# Reading a minibinder interface, swap by swap

Target, a YtkA-like domain-containing protein from Arcobacteraceae: MKNIFKLFAGLLVAFNLVHADPLLQEGSKDGYDVKLSSEKSLVMGSNEIIIELAKDGAKLSNAKVKIKFFMPEMPGMPYMESEIKGKIVDGKFKASVNFAMGGTWQYQLKFKTEDGKVHTVRGSVNI

Starting design, a 63-residue helical minibinder: SRVIRRAPRLLDRVQEEGLSPELADEANRMIAELRRAERREPNPIHRRVMRFYREAFQRALGQ

In silico complex, binder last:
């Protein structure tokens, strides 16, 4: 009776608190298709983020990438960042990113193509 | 606090490069710095961030 309702109510509340969508952001920059994604919802702690780059439907190779996530310093809140560098392999780079706190984090993604040009994408994520 | 700015960069290096003897020494020194900073920090949010990085280095070192 009452115990069964408590179990269901507790389970439903816990279930609702865990359901958040994984990262998925897509866009274009300077003729390149840019995608940021994750297999799991982003959490405080270590996360895996997948960066994908393509041009005209073809996966990029040999592009150097750098992504910085940061939370600006605010009253009572420290400046925080996580910055990962790597290279696109078969159109993808997997970055391990640390979020020390929940909230909105800004990011700056830079990629350098074989022609030597640097392209910058900015955005934000919610943790 | 200056340690809050240095700790994330070292943690990112550890995750990018893996633990060499040199990075393990740096990580151990950072753990000691973070412990001292935590003891002296009056702001509880800053202490929590310091603890986050200290625990992350401890996990990386298998401590």

The target site combines strand residues, including M80 to K85 and N98, with loop residues, including G45, G76 to Y79 and F99 to M101. The binder meets it with helices 1 and 3. All structures and outcomes here come from computation, and none from experiment. Each mutant is compared with the parent sequence, meaning the best design so far.

## 1. I4->L and D12->Q

Do these swaps push predicted affinity up or down? Down, sharply. In the parent sequence, I4 rests on target P78, while D12 hydrogen-bonds to target S82, N98 and the E83 backbone. The mutant has no reliable bound structure. Disturbing that polar network is a plausible cause, but the two swaps cannot be separated.

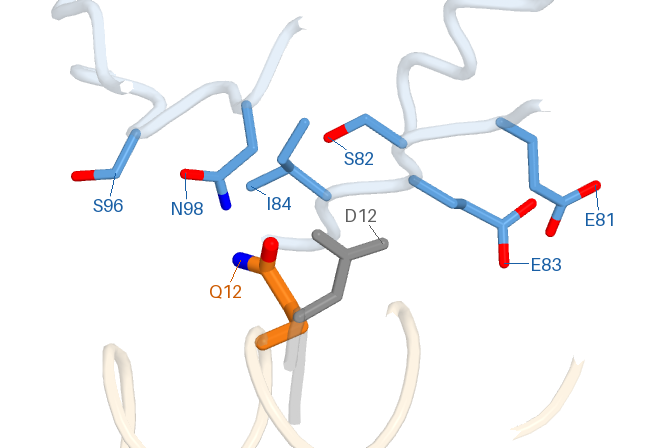
D12->Q near target S82, E83 and N98, with the old side chain gray, the new one orange and target residues blue. The close-ups each come from a single predicted structure, whose polar contacts are dashed; the discussion ignores those that don't recur across predictions.

## 2. D12->R and V49->A

Is this mutant predicted to be affinity-enhancing, affinity-reducing or neutral? Strongly affinity-reducing, with no dependable placement on the target. Arginine puts a long, positive side chain where a short acid accepted hydrogen bonds. Alanine trims V49, which lay against target P78 and M80. Either could be responsible.

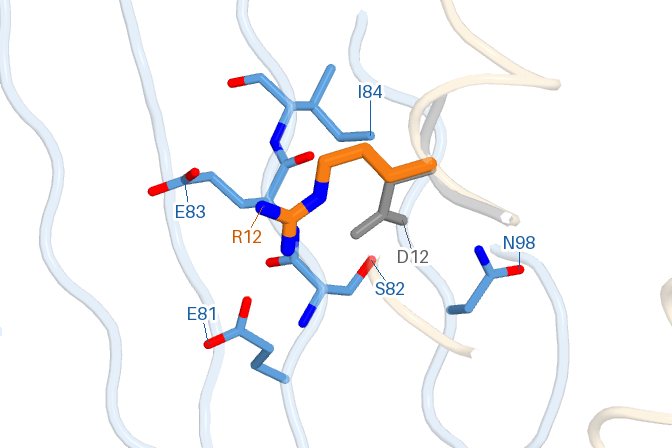
D12->R overlaid on the parent pose, near target E81, S82 and E83.

## 3. F57->L

Is this mutant predicted to bind more strongly? Yes, it appears to. Position 57, in helix 3, makes no lasting target contact with either side chain, so the contacts do not explain the gain. L57 joins the parent sequence.

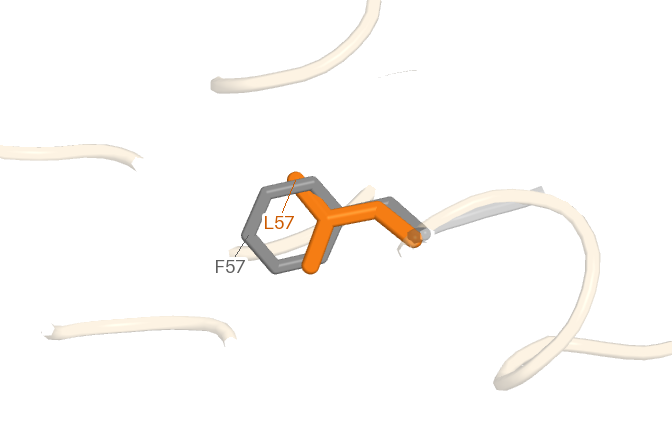
F57->L, with no target residue near enough to draw.

## 4. H46->Y and Y53->H

Which way do these helix 3 swaps move modelled affinity? Up. H46 touched only target P78, whereas tyrosine's larger ring covers G76, M77 and P78. H53 only grazes target A100, on which Y53 rested. Binder D12 also loses its hydrogen bond to target N98 and sits near the like-charged E81. Broader loop coverage may outweigh these costs, though neither swap is tested alone. Both are carried forward.

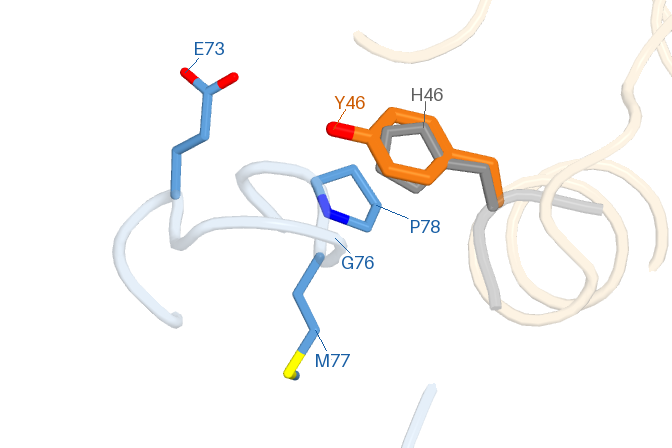
H46->Y beside target G76, M77 and P78.

## 5. R9->Q and F52->A

How would you classify this mutant's predicted effect on affinity? Strongly reducing. Neutral glutamine gives up the salt bridge from R9 to target E81. F52 spread across target G45, N98, F99 and A100, but alanine reaches only A100. Binder Q15 and N43 also lose hydrogen bonds, to target N98 and the G76 backbone respectively. The damage is too widespread to assign to one swap.

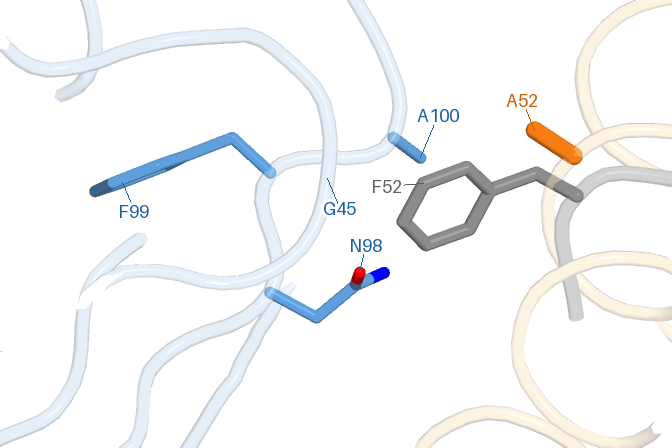
F52->A facing target G45, N98, F99 and A100.

## 6. D12->R and Y46->I

Should we expect tighter binding from this pair? No, it appears far weaker, and no convincing complex emerges. Arginine might seem suited to nearby target E81, but it replaces an aspartate bonded to S82 and the E83 backbone. Isoleucine also removes the ring covering target G76 to P78, so the cause is ambiguous.

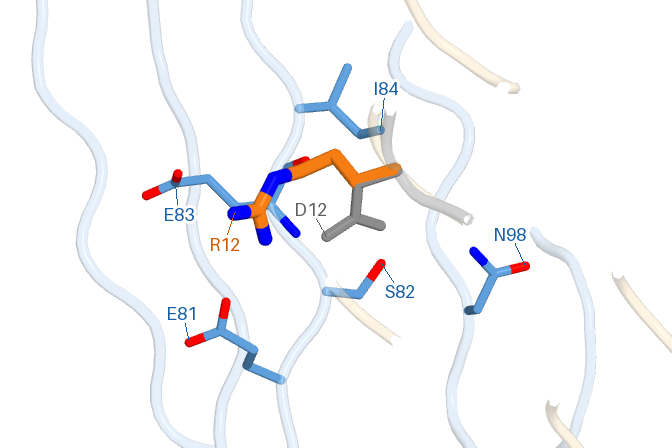
D12->R superimposed on the parent pose, beside target E81, S82 and E83.

## 7. D12->R and F52->Y

Does computed affinity rise or fall? It falls steeply, and the binder's position becomes uncertain. Tyrosine adds just a hydroxyl to the ring lying on target G45 and N98 to A100. D12->R is the more drastic change and has now accompanied a large drop with three different partners, making it the likelier cause.

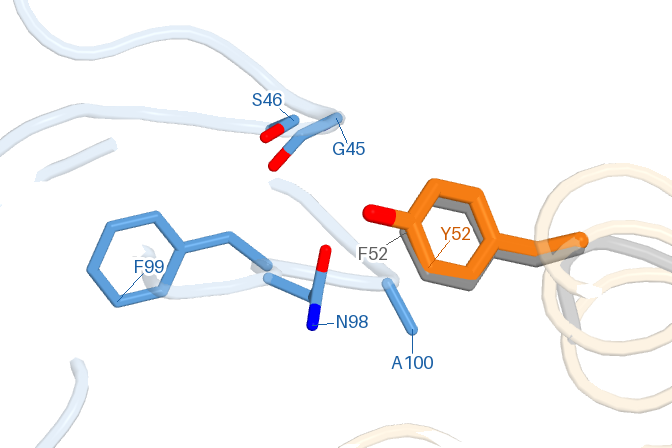
F52->Y overlaid on the parent pose, near target G45, N98, F99 and A100.

## 8. L11->K and I45->Y

Enhancing, reducing or neutral: what is the prediction for affinity? Greatly reducing, without a trustworthy bound arrangement. L11 leaned on target N98, and I45 on target M77 and M101. Lysine brings charge to a packing position, and tyrosine may be too bulky for the methionines. Their separate effects are unknown.

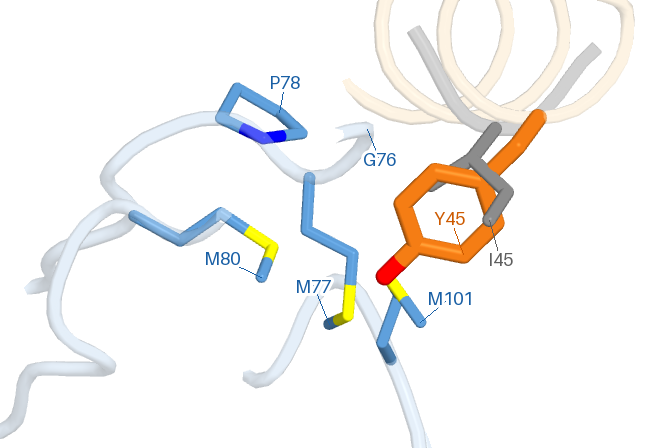
I45->Y placed on the parent pose, near target M77, P78 and M101.

## 9. I4->V

Is the valine mutant predicted to bind more strongly? No, it appears comparable. Valine is one carbon smaller and still meets target P78, suggesting that this contact does not need the extra reach. The parent sequence keeps I4.

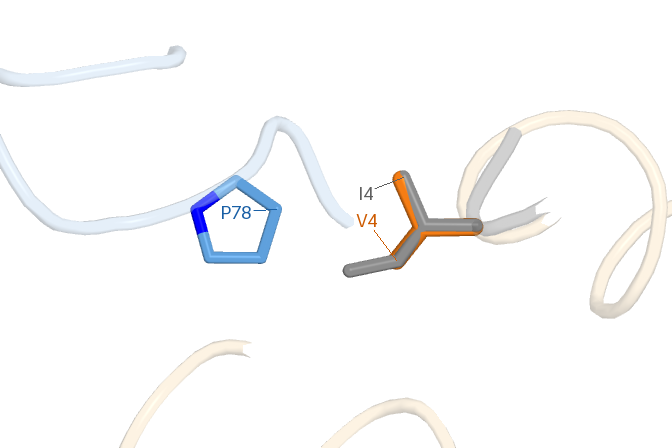
I4->V next to target P78.

## 10. N43->T

Does this loop swap send predicted affinity up or down? Far down. N43 hydrogen-bonds to the backbone of target G76, while threonine makes no persistent contact. Its shorter, branched side chain probably cannot stand in for the amide, and may also reshape the binder's loop.

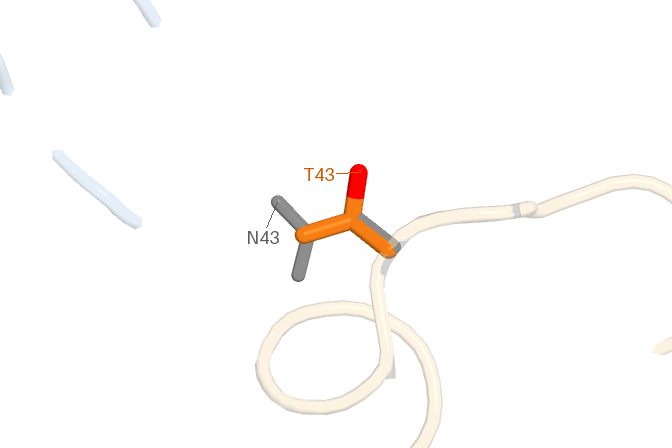
N43->T with the old binder laid onto the new pose, and no target residue near enough to draw.

## 11. S20->T and E26->R

Into which class does modelled affinity put this mutant? Affinity-enhancing. Neither position, one in a loop and one in helix 2, holds a target contact before or after. Elsewhere, binder E16 regains contacts it had in the starting design, with target I84 and the K85 backbone, and binder D12 no longer sits close to target E81. The benefit seems indirect, and its source is unresolved. Both swaps enter the parent sequence.

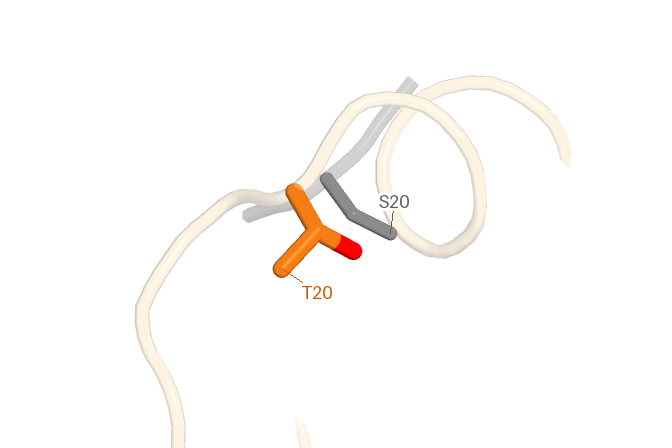
S20->T, with no target residue within drawing range.

## 12. L11->Y and E16->L

Is stronger binding expected here? No, it appears much weaker. Y11 still lies against target N98. L16 touches target K85 but loses the I84 contact and cannot make glutamate's hydrogen bond to the K85 backbone. Binder D12 and Q15 lose their bonds to target S82 and N98 respectively. Together, the swaps seem to loosen helix 1's polar attachment.

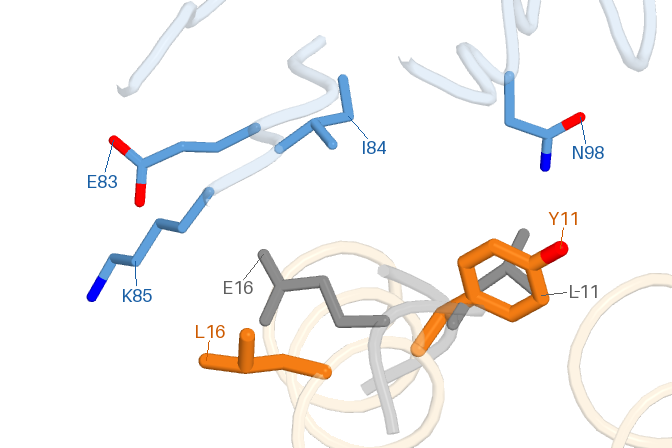
E16->L and L11->Y near target I84, K85 and N98.

## 13. R48->S and F52->Y

Up or down for predicted affinity? Down. Position 48 has no regular target contact either way. Y52 gains a hydrogen bond to target N98 but loses F99, and binder I45 parts from target M101. The new bond may not repay the lost nonpolar packing, although R48->S could also contribute.

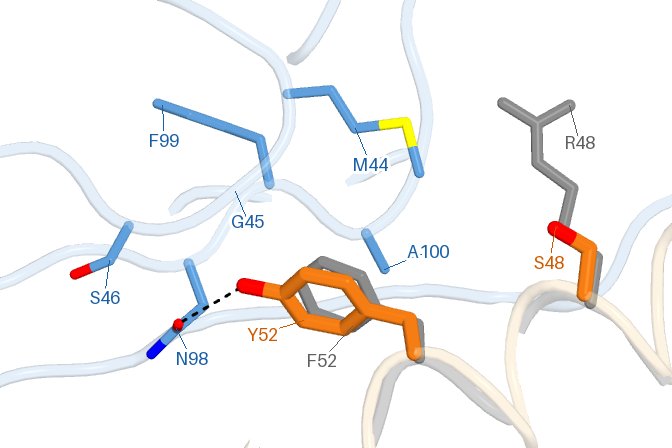
F52->Y and R48->S, shown with target G45, N98, F99 and A100.

## 14. V49->Q

Is this swap computed to enhance affinity, reduce it or leave it alone? It reduces it greatly. Glutamine keeps valine's contacts with target P78 and M80 and adds a hydrogen bond to the A100 backbone, while binder D12 regains target N98. However, binder I45 loses target M101, and binder E16 loses target I84 and its bond to K85. A longer, polar side chain in this greasy patch probably shifts the whole fit.

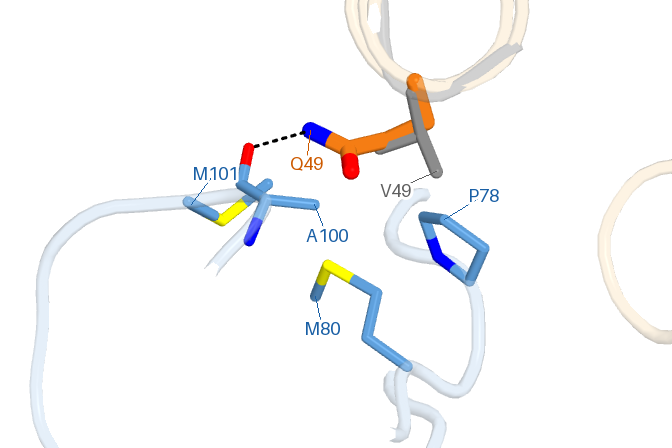
V49->Q among target P78, M80, A100 and M101.

## 15. E16->Y

Is this mutant predicted to hold the target more tightly? No, it appears to bind more weakly. Tyrosine rests on target K85 without glutamate's backbone hydrogen bond, and binder positions 12 and 16 both lose target I84. As with leucine, packing seems a poor substitute for the carboxylate.

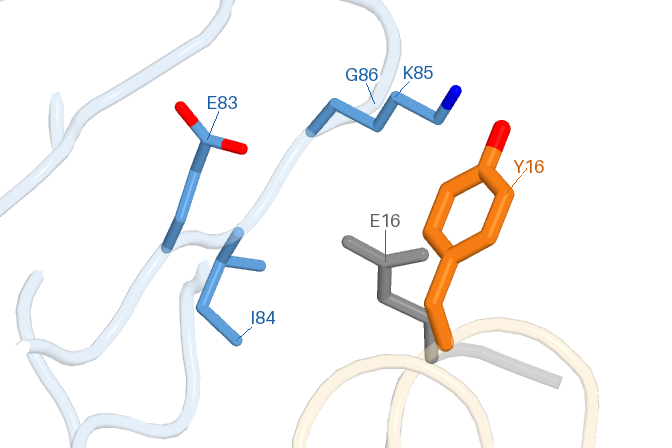
E16->Y beside target E83, I84 and K85.

## 16. R5->L and L11->E

In which direction does expected affinity move? Down. L5 keeps the contact with target Y79 but forfeits arginine's salt bridge to E73. E11 only brushes target N98, and binder Q15 loses its hydrogen bond there. Binder R13 also approaches the like-charged target K85. Both swaps may play a part.

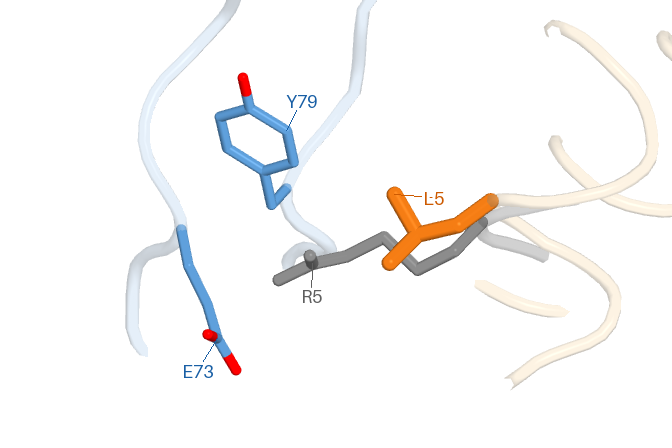
R5->L near target E73 and Y79.

## 17. D12->Y

How does the prediction classify this swap? Strongly affinity-reducing, with no credible bound structure. D12 fitted against target S82 to I84, hydrogen-bonding to S82 and the E83 backbone, and a bulky ring probably cannot reproduce that fit. This single swap shows that changing position 12 can be enough on its own, consistent with the glutamine and arginine mutants.

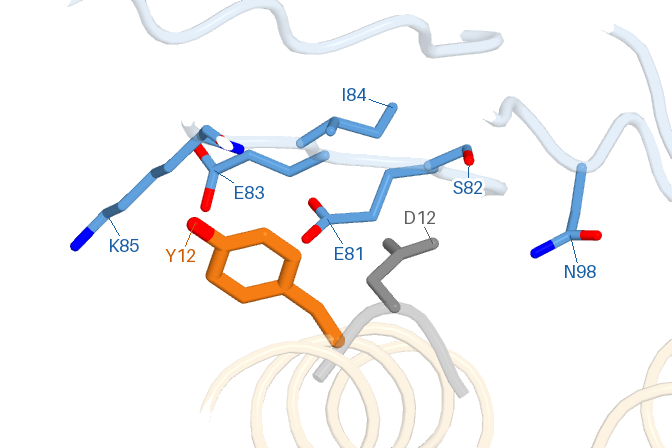
D12->Y beside target S82, E83 and I84.

## What this target wants

The best design comes from mutant 11 and carries S20->T, E26->R, H46->Y, Y53->H and F57->L. It is predicted to bind far better than the starting design, with a confidently modelled interface.

Final sequence: SRVIRRAPRLLDRVQEEGLTPELADRANRMIAELRRAERREPNPIYRRVMRFHREALQRALGQ

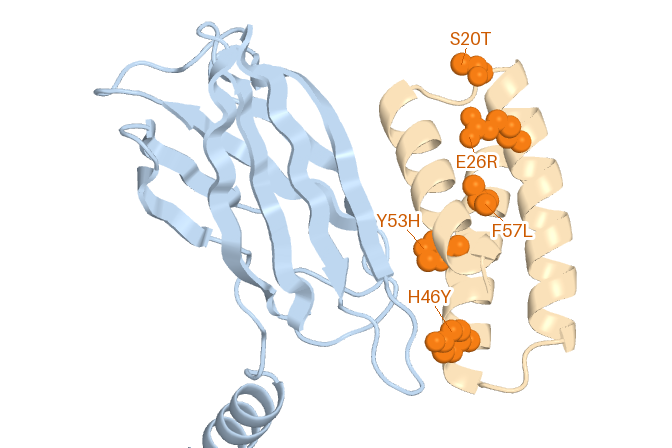
The final complex, with the target pale blue, the binder pale orange and side chains changed from the start as orange spheres.

Along the target's strands, the predictions favor polar partners on binder helix 1: a short aspartate at 12 for S82 and the E83 backbone, and glutamate at 16 for the K85 backbone. Binder Q15 bonds to target N98, though it is never swapped. At the target's G76 backbone, they favor asparagine at binder position 43.

Over the target's loops, they favor compact, nonpolar valine at binder position 49, against P78 and M80. Evidence from paired swaps also supports binder I45 on the methionines, Y46 over G76 to P78, F52 across G45 and N98 to A100, L11 on N98 and R5 beside E73. Binder position 4 accepts isoleucine or valine.

The predictions argue against longer or bulkier residues at binder position 12, against replacing the polar groups at 16 and 43, and against gaining a hydrogen bond at the expense of surrounding packing. They also reward some swaps away from the interface, for reasons the contacts leave open.